The site on this bacterial DUF86 domain-containing protein poses a problem of mixed chemistry. Aromatic rings and carboxylates share one largely helical surface, and a binder has to make up for the water it displaces from the polar groups it covers. The binder here is an antibody Fv. All structures, and all effects on binding, are computed rather than measured.

Target: MSEKDKEYLLDILESIHKIKNYIKDIPDCDTFYSQEIIFDAVLMNFVVIGESVVKLSARITGKYKEIEWSKIKGLRNIIAHDYFGIDAEEIWQIIKNNLPIFENQIKPLLEK

Starting design: VH: QVQLQESGPGLVKPSETLSLTCTVSGFSETVGFSHWVRQAPGKGLEWLGVINHRGLTAYNTPFTSRLTISVDTSKNQFSLKLSSVTAADTAVYYCARDWLNVIEHWGQGTLVTVSS VL: EIVLTQSPDFQSVTPKEKVTITCRASQSVNTGLHWYQQKPDQSPKLLIKHASKLESGIPSRFSGSGSGTDFTLTINSLEAEDAATYYCQQSSKSQKTFGQGTKLEIK

The predicted pose of the binder on its target:
Amino acid sequence: MSEKDKEYLLDILESIHKIKNYIKDIPDCDTFYSQEIIFDAVLMNFVVIGESVVKLSARITGKYKEIEWSKIKGLRNIIAHDYFGIDAEEIWQIIKNNLPIFENQIKPLLEK
Amino acid sequence: QVQLQESGPGLVKPSETLSLTCTVSGFSETVGFSHWVRQAPGKGLEWLGVINHRGLTAYNTPFTSRLTISVDTSKNQFSLKLSSVTAADTAVYYCARDWLNVIEHWGQGTLVTVSS
Amino acid sequence: EIVLTQSPDFQSVTPKEKVTITCRASQSVNTGLHWYQQKPDQSPKLLIKHASKLESGIPSRFSGSGSGTDFTLTINSLEAEDAATYYCQQSSKSQKTFGQGTKLEIK
Repeated sequence: MSEKDKEYLLDILESIHKIKNYIKDIPDCDTFYSQEIIFDAVLMNFVVIGESVVKLSARITGKYKEIEWSKIKGLRNIIAHDYFGIDAEEIWQIIKNNLPIFENQIKPLLEK
Repeated sequence: QVQLQESGPGLVKPSETLSLTCTVSGFSETVGFSHWVRQAPGKGLEWLGVINHRGLTAYNTPFTSRLTISVDTSKNQFSLKLSSVTAADTAVYYCARDWLNVIEHWGQGTLVTVSS
Repeated sequence: EIVLTQSPDFQSVTPKEKVTITCRASQSVNTGLHWYQQKPDQSPKLLIKHASKLESGIPSRFSGSGSGTDFTLTINSLEAEDAATYYCQQSSKSQKTFGQGTKLEIK
């Protein structure tokens, strides 16, 4: 695994931790959506995650096919190009249900 | 609760710019998205565009060269400017607010007539 | 652009009848489809959000169903005050679109 791939994986983990911290005291989607600074900060960190995934070598993404790389890239594209169509309920569910799984999939890659 | 009121001239000359302001009052001053929708006499609803609290916009494609939507969050207002108007732009203009990507609150509408 | 096609364009109806209005999207909108009622000289009023969720304060005789491309608004026992024009609207893209409208009149 290249040093660049390690840097991108660390960037992914850092952005995941930022998202978790931003929403730690937020109980539901209505509150999440109503806190406009937090909502936009979370979206920006999903863009950072998606950009880092795009930059990972095909060797990494091809070896760990159980990780849903294409969904993460797709979310970045929606945020970047279709902002007014974003489904805040879907973002909230991704944070609550998918983000913890993704974090647990990424961490072992850095432990070699 | 949330109330919206359109304001601006009811009569605009051809080739000039139609300019409207929507004042938002009540709860939810900065949250959600702000929309402009129009309805020509006897016709259906036509979505014009949307703006967020930071001024990011999306416009209905046929209007991209003539339409400007802007926001002044300190005044709880957002505005519409439509340039180079013709009689085809005669319509009732509505401002509206969404919540969770659903347009829920509508102004009363204001008729703008394009005529010499 | 997502085109929404409503059917019928116009219907003359009798009180107490069940009325069905359809909306077909040119591509999937998932559940991002909403229904509005507009009476003459009034602003549109939200009836159904997210295909099937009744807005607060709307009578239970109104219901919505569907997902993807095919959607239905149903009025189970029409009341005289339900004479209005009905619009579907999609929010799944930044470019919002409305259907052409369905006008209901009382016989």

Numbering is sequential along each chain. Binder residues are marked heavy or light, and all others belong to the target. At the start, heavy Phe33, Val50, Asn52, Leu56 and Ala58 gather around target Phe84, while light Ser94 and Lys96 hydrogen-bond to its backbone. Heavy Val31, Trp99 and Leu100 cover target Tyr33, and heavy His53 and Arg54 reach the acids Glu36 and Asp40.

Engineered into the starting design, light K93S/S94G loosens predicted binding. Light Ser94 in CDR-L3 hydrogen-bonds to target Asp82 and the Phe84 backbone, whereas light Lys93 only brushes that stretch. Glycine has no hydroxyl and makes a loop more flexible, which may explain the loss, but the variant cannot be placed reliably and the two changes are not separated.

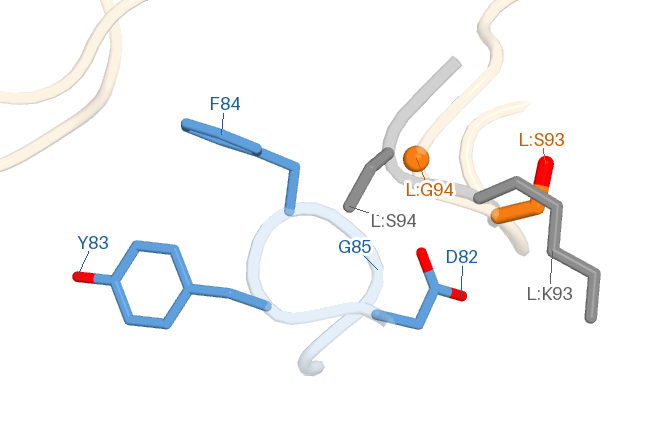
Light K93S/S94G near target Asp82 and Phe84, with old side chains in gray, new ones in orange and target residues in blue. In every panel, a dashed line is a polar contact in that particular model; the text goes by what most predictions agree on, which may be fewer bonds.

When heavy T30V/F33R is introduced into the working design, still the starting sequence, modelled binding declines sharply. In CDR-H1, heavy Thr30 grazes target Glu36, and heavy Phe33 rests against Tyr83 and Phe84. A long, charged arginine may fit poorly among those rings, though there is no dependable structure to confirm this.

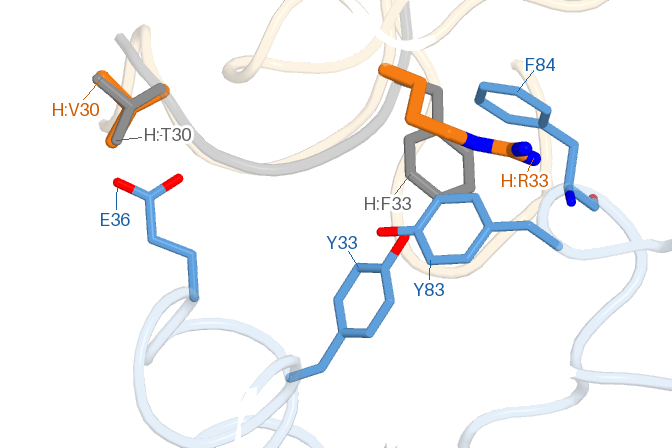
Heavy T30V/F33R laid onto the earlier design's pose, with target Tyr33, Glu36, Tyr83 and Phe84.

When introduced into this binder, heavy N52L/D98N is predicted to impair binding severely. Heavy Asn52 in CDR-H2 hydrogen-bonds to target Tyr83 and lies against both it and Phe84. A leucine side chain cannot supply that bond. The other change removes a charge from CDR-H3, at the fringe of target Tyr33. The variant's placement is uncertain, and either could be responsible.

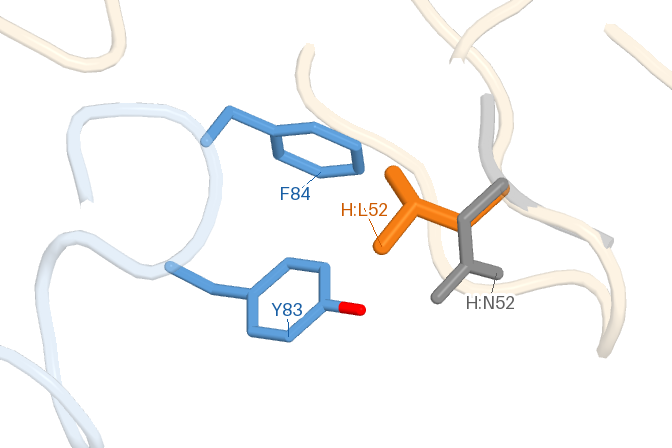
Heavy N52L laid onto the earlier design's pose, beside target Tyr83 and Phe84.

The heavy A58I/light S94I pair greatly compromises computed affinity. Both original residues are small and sit against target Phe84. Branched isoleucines could crowd that ring, and the light-chain change also removes a hydroxyl beside Asp82. This remains an inference, as no convincing complex emerges.

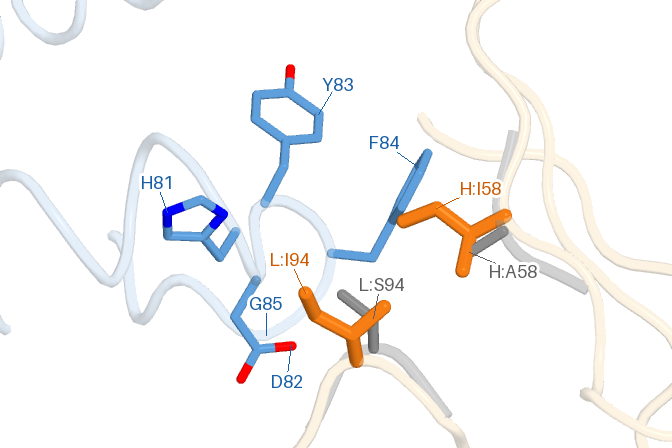
Heavy A58I/light S94I laid onto the earlier design's pose, along target His81 to Gly85.

The heavy G32H/T57I variant, built from the working design, is predicted to be the weaker binder. Heavy Gly32 and Thr57 make only glancing contact with target Tyr33 and Phe84, respectively, and the new side chains cannot be located with confidence. The contacts do not explain the decline.

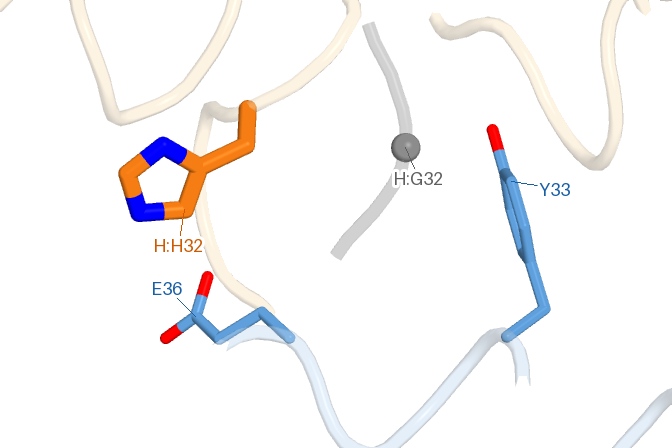
Heavy G32H laid onto the earlier design's pose, near target Tyr33 and Glu36.

In silico, the heavy F33I/light K93Q variant's affinity is on par with the working design. Heavy Ile33 keeps the contact with target Phe84 but gives up Tyr83, and light Gln93 is as peripheral as the lysine. Heavy Val31 loses Tyr33 and Ser34, while light Ser94 adds a bond to the Gly85 backbone. An aromatic ring therefore seems dispensable at heavy position 33. Neither change is kept.

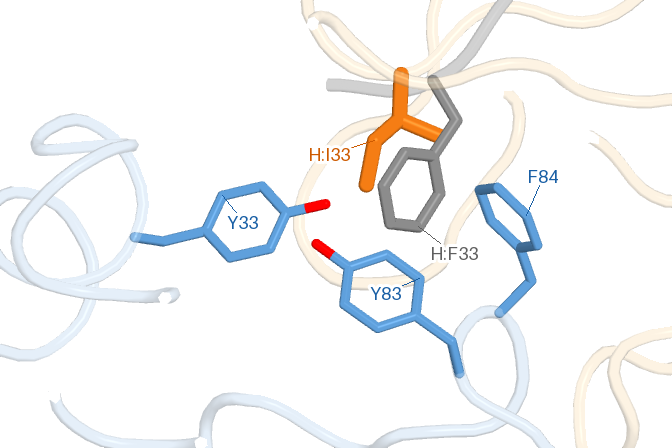
Heavy F33I with target Tyr33, Tyr83 and Phe84.

Engineered into the working design, heavy L100K tightens predicted binding substantially. The leucine in CDR-H3 offers only nonpolar contact with target Tyr33. Lysine keeps that contact, reaches Ala88 and forms salt bridges with Asp30 and Glu89, although heavy Val31 slips off Ser34. A hydrocarbon stem ending in a positive charge appears well matched to a ring flanked by acids. The change is carried forward.

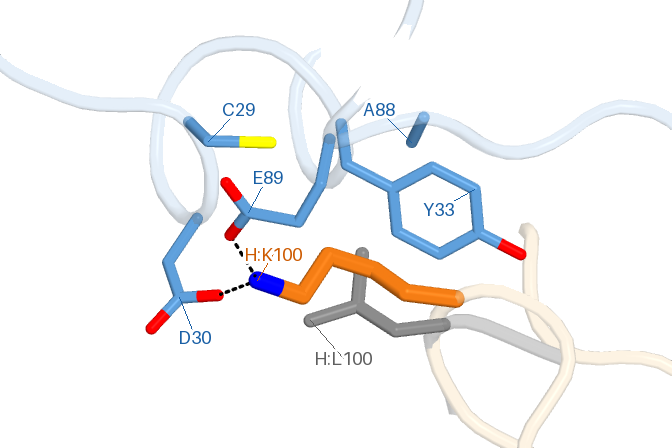
Heavy L100K among target Asp30, Tyr33, Ala88 and Glu89.

When light S91I/S94F is introduced into the new working design, computed binding falls steeply. Light Phe94 still meets target Phe84 and keeps its main-chain bond to Asp82, but the serine's other bonds to those residues disappear. Light Ile91 loses a faint contact with Phe84 and Gly85. The missing hydroxyl at light position 94 is a plausible cause, though it is not isolated here.

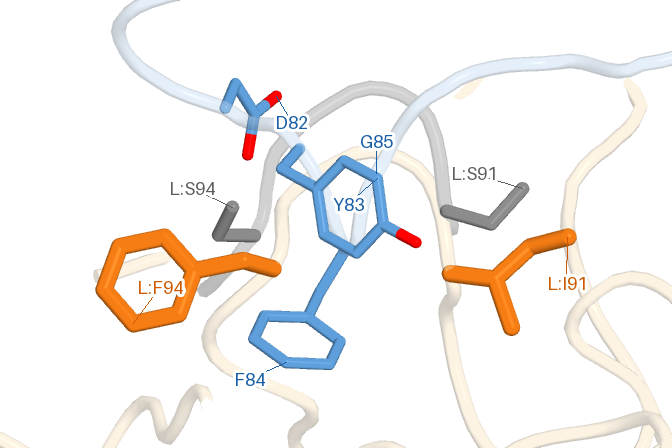
Light S91I/S94F alongside target Asp82 to Gly85.

When introduced alone, light S91N has essentially no effect on modelled binding. The serine skims target Phe84 and Gly85, and the asparagine finds no lasting partner. Hydrogen bonds appear from heavy Asn52 to Tyr83 and from heavy Asn101 to the Ile86 backbone, without a net benefit. Light Ser91 seems to contribute little, but stays in the working design.

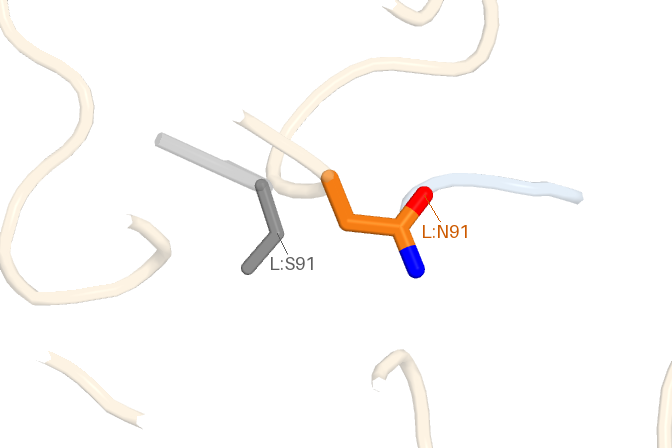
Light S91N, with no target residue close enough to be drawn.

The heavy F33H/light G32K pair boosts predicted affinity. Heavy His33 holds on to target Phe84 while releasing Tyr83. In CDR-L1, where glycine has no stable contact, light Lys32 lies along Asp87 and forms a salt bridge with Glu90. Heavy Val31 also regains Ser34. The added charge pair is an attractive explanation, but the changes are tested together, and both are carried forward.

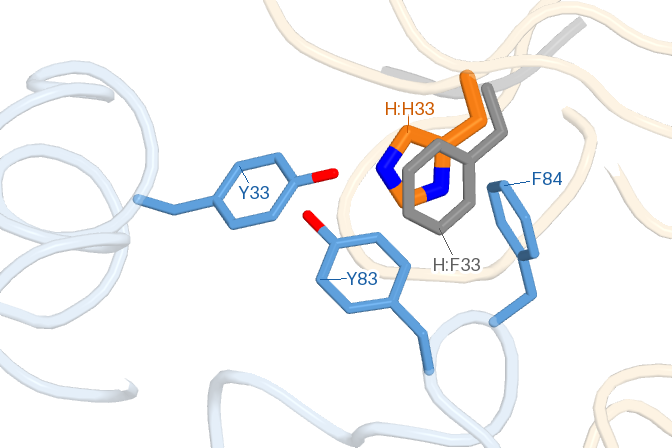
Heavy F33H beside target Tyr33, Tyr83 and Phe84.

Built from this working design, the heavy W99K variant is expected to be the weaker binder. The CDR-H3 tryptophan spreads over target Tyr33 and Ser34, whereas lysine engages nothing consistently, and heavy Val31 loses Tyr33 as well. The broad indole surface probably matters here, and a positive charge without a partner does not replace it.

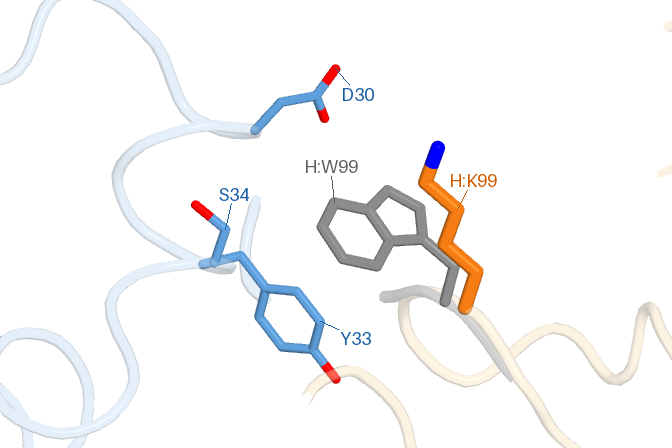
Heavy W99K near target Asp30, Tyr33 and Ser34.

In silico, the heavy V31L/light K96W variant's affinity declines relative to the working design. Heavy Leu31 trades target Ser34 for Glu36 and Phe39, and adds a main-chain bond to Tyr33. Light Trp96, however, loses the lysine's bond to the Phe84 backbone and makes no regular contact in its place. That loss, or the added bulk, may outweigh the leucine's wider reach.

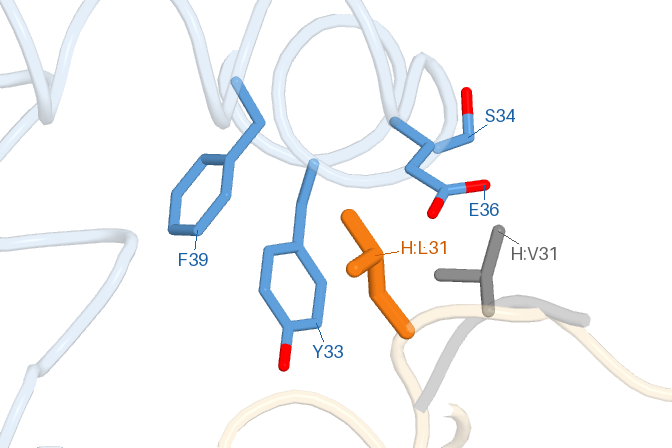
Heavy V31L with target Tyr33, Ser34, Glu36 and Phe39.

Engineered into the working design, heavy K100V/light S94Y loosens predicted binding drastically. Valine cannot form the lysine's salt bridges with target Asp30 and Glu89, and tyrosine puts a large ring where serine bonds to Asp82 and the backbone of Phe84 and Gly85. Both polar anchors are probably disturbed, though the modelled complex is too uncertain to show how.

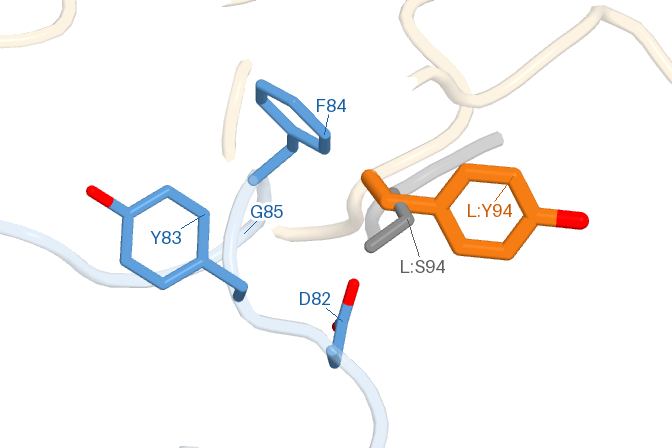
Light S94Y next to target Asp82 to Gly85.

When heavy R54S/light S91R is introduced into the working design, computed binding improves. Heavy Ser54 gives up the CDR-H2 salt bridge with target Asp40, while light Arg91 turns a nearly idle position into a salt bridge with Asp87. Heavy Gly32 gains a main-chain bond to Glu36, and heavy Asn52 engages Tyr83. The new pairing may be worth more than the old, or the shorter serine may let the heavy loops settle. Both changes are kept.

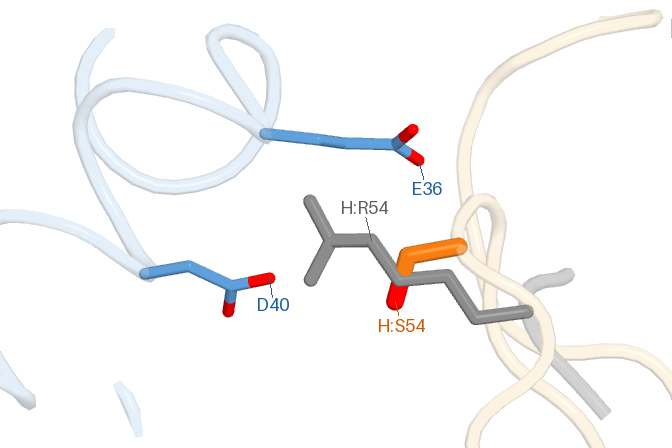
Heavy R54S with target Glu36 and Asp40.

When introduced into this binder, heavy T30G leaves predicted binding about the same. A marginal contact with target Glu36 gives way to an equally marginal one with Ser34, and heavy His53 loses its bond to Glu36 at no evident cost. The threonine side chain appears to matter little, and the working design is unchanged.

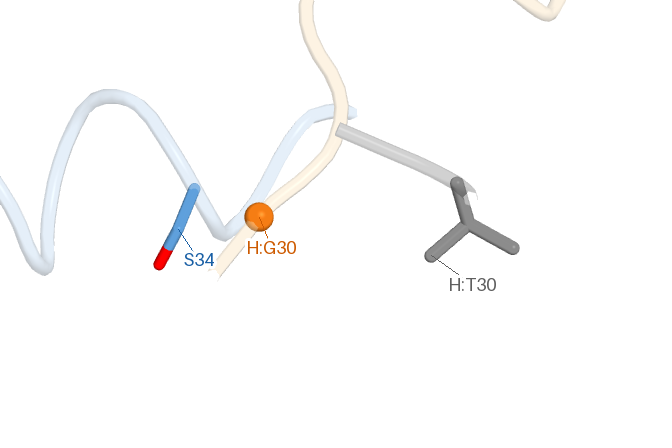
Heavy T30G near target Ser34, with the old binder laid onto the new pose.

The heavy W99K/light K93L pair compromises modelled affinity. The tryptophan's contacts with target Asp30, Tyr33 and Ser34 vanish, along with the main-chain bond from heavy Lys100 to Tyr33. Light Leu93 stays at the margin, like the lysine it replaces. Since heavy W99K alone also lowers predicted affinity, it is the likelier cause.

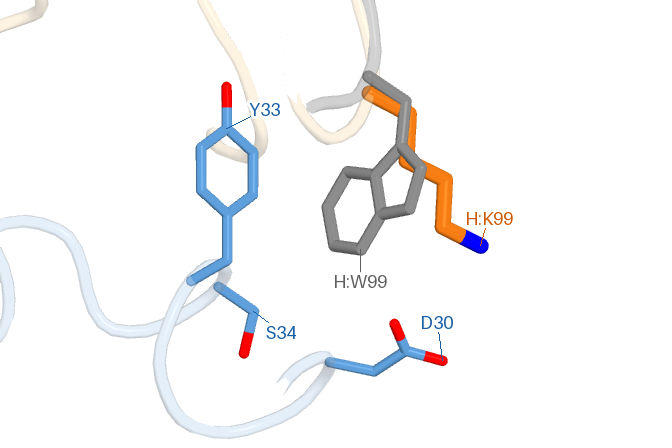
Heavy W99K beside target Asp30, Tyr33 and Ser34.

The heavy K100G variant, built from the working design, is predicted to be by far the weaker binder. Glycine hardly reaches target Tyr33, and the salt bridges with Asp30 and Glu89 are gone. Heavy Gly32 and His53 also lose their bonds to Glu36. New contacts from heavy His33 to Tyr83 and heavy Asn101 to Tyr33 do not compensate, which supports a central role for the lysine.

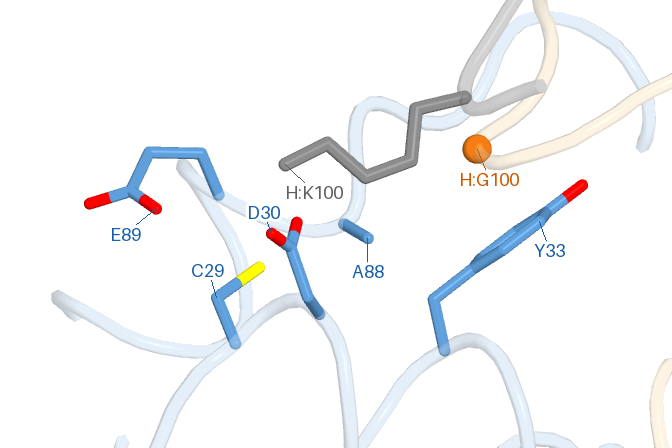
Heavy K100G among target Asp30, Tyr33, Ala88 and Glu89.

In silico, the heavy S54I/D98I variant's affinity drops far below that of the working design. Neither original residue has much direct contact, and neither isoleucine holds the target. Nearby, however, heavy Trp99 leaves Asp30 and Ser34 while bonding to the Tyr33 backbone, and heavy Lys100 loses its salt bridge with Asp30. Heavy Asp98 may help shape CDR-H3, which would also fit the N52L/D98N result, but it is never changed alone.

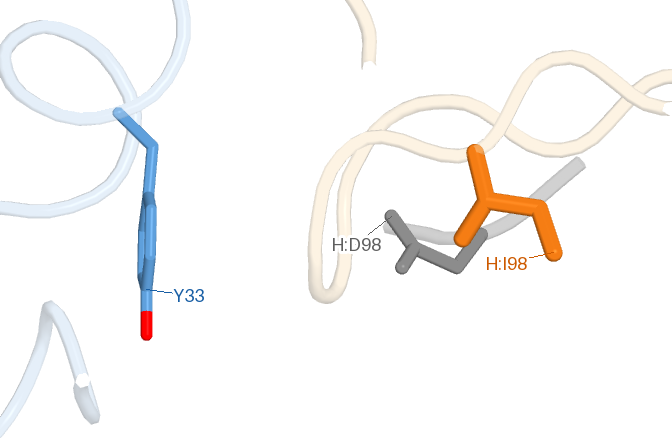
Heavy D98I near target Tyr33.

The best design overall carries heavy F33H/R54S/L100K and light G32K/S91R. Its interface is modelled with confidence, and its predicted binding is far better than that of the start.

Final design: VH: QVQLQESGPGLVKPSETLSLTCTVSGFSETVGHSHWVRQAPGKGLEWLGVINHSGLTAYNTPFTSRLTISVDTSKNQFSLKLSSVTAADTAVYYCARDWKNVIEHWGQGTLVTVSS VL: EIVLTQSPDFQSVTPKEKVTITCRASQSVNTKLHWYQQKPDQSPKLLIKHASKLESGIPSRFSGSGSGTDFTLTINSLEAEDAATYYCQQRSKSQKTFGQGTKLEIK

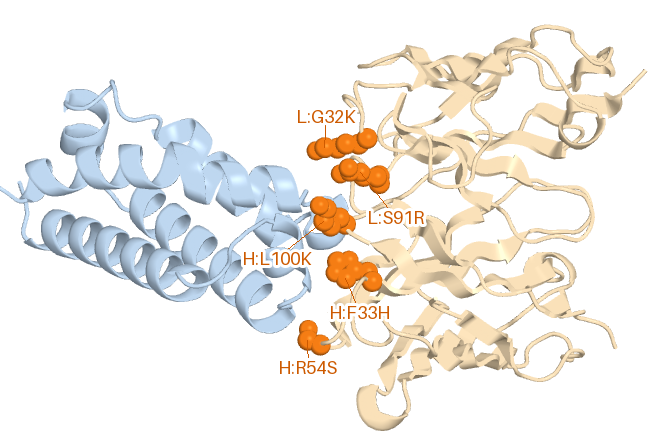
The whole final complex, with the target in pale blue, the binder in pale orange and side chains that differ from the start as orange spheres.

The predictions favor a binder that covers target Tyr33 and Phe84 and places positive charges where they can reach the surrounding acids. The clearest case is lysine at heavy position 100, lying against Tyr33 and pairing with Asp30 and Glu89, with a broad tryptophan beside it at heavy position 99. Light Lys32 and Arg91 extend the pairing to Glu90 and Asp87, though each is supported only alongside a second change. Around Tyr83 and Phe84, the favored designs keep hydrogen bonding from light Ser94, light Lys96 and heavy Asn52, and a small heavy Ala58. Heavy position 33 accommodates phenylalanine, isoleucine or histidine, heavy position 30 and light position 93 look permissive, and the salt bridge to Asp40 can be given up. The predictions argue against shortening heavy Lys100 or replacing heavy Trp99 with lysine. On the less certain evidence of paired changes, they also disfavor arginine at heavy position 33, the loss of heavy Asp98, and glycine or a bulky side chain in place of light Ser94.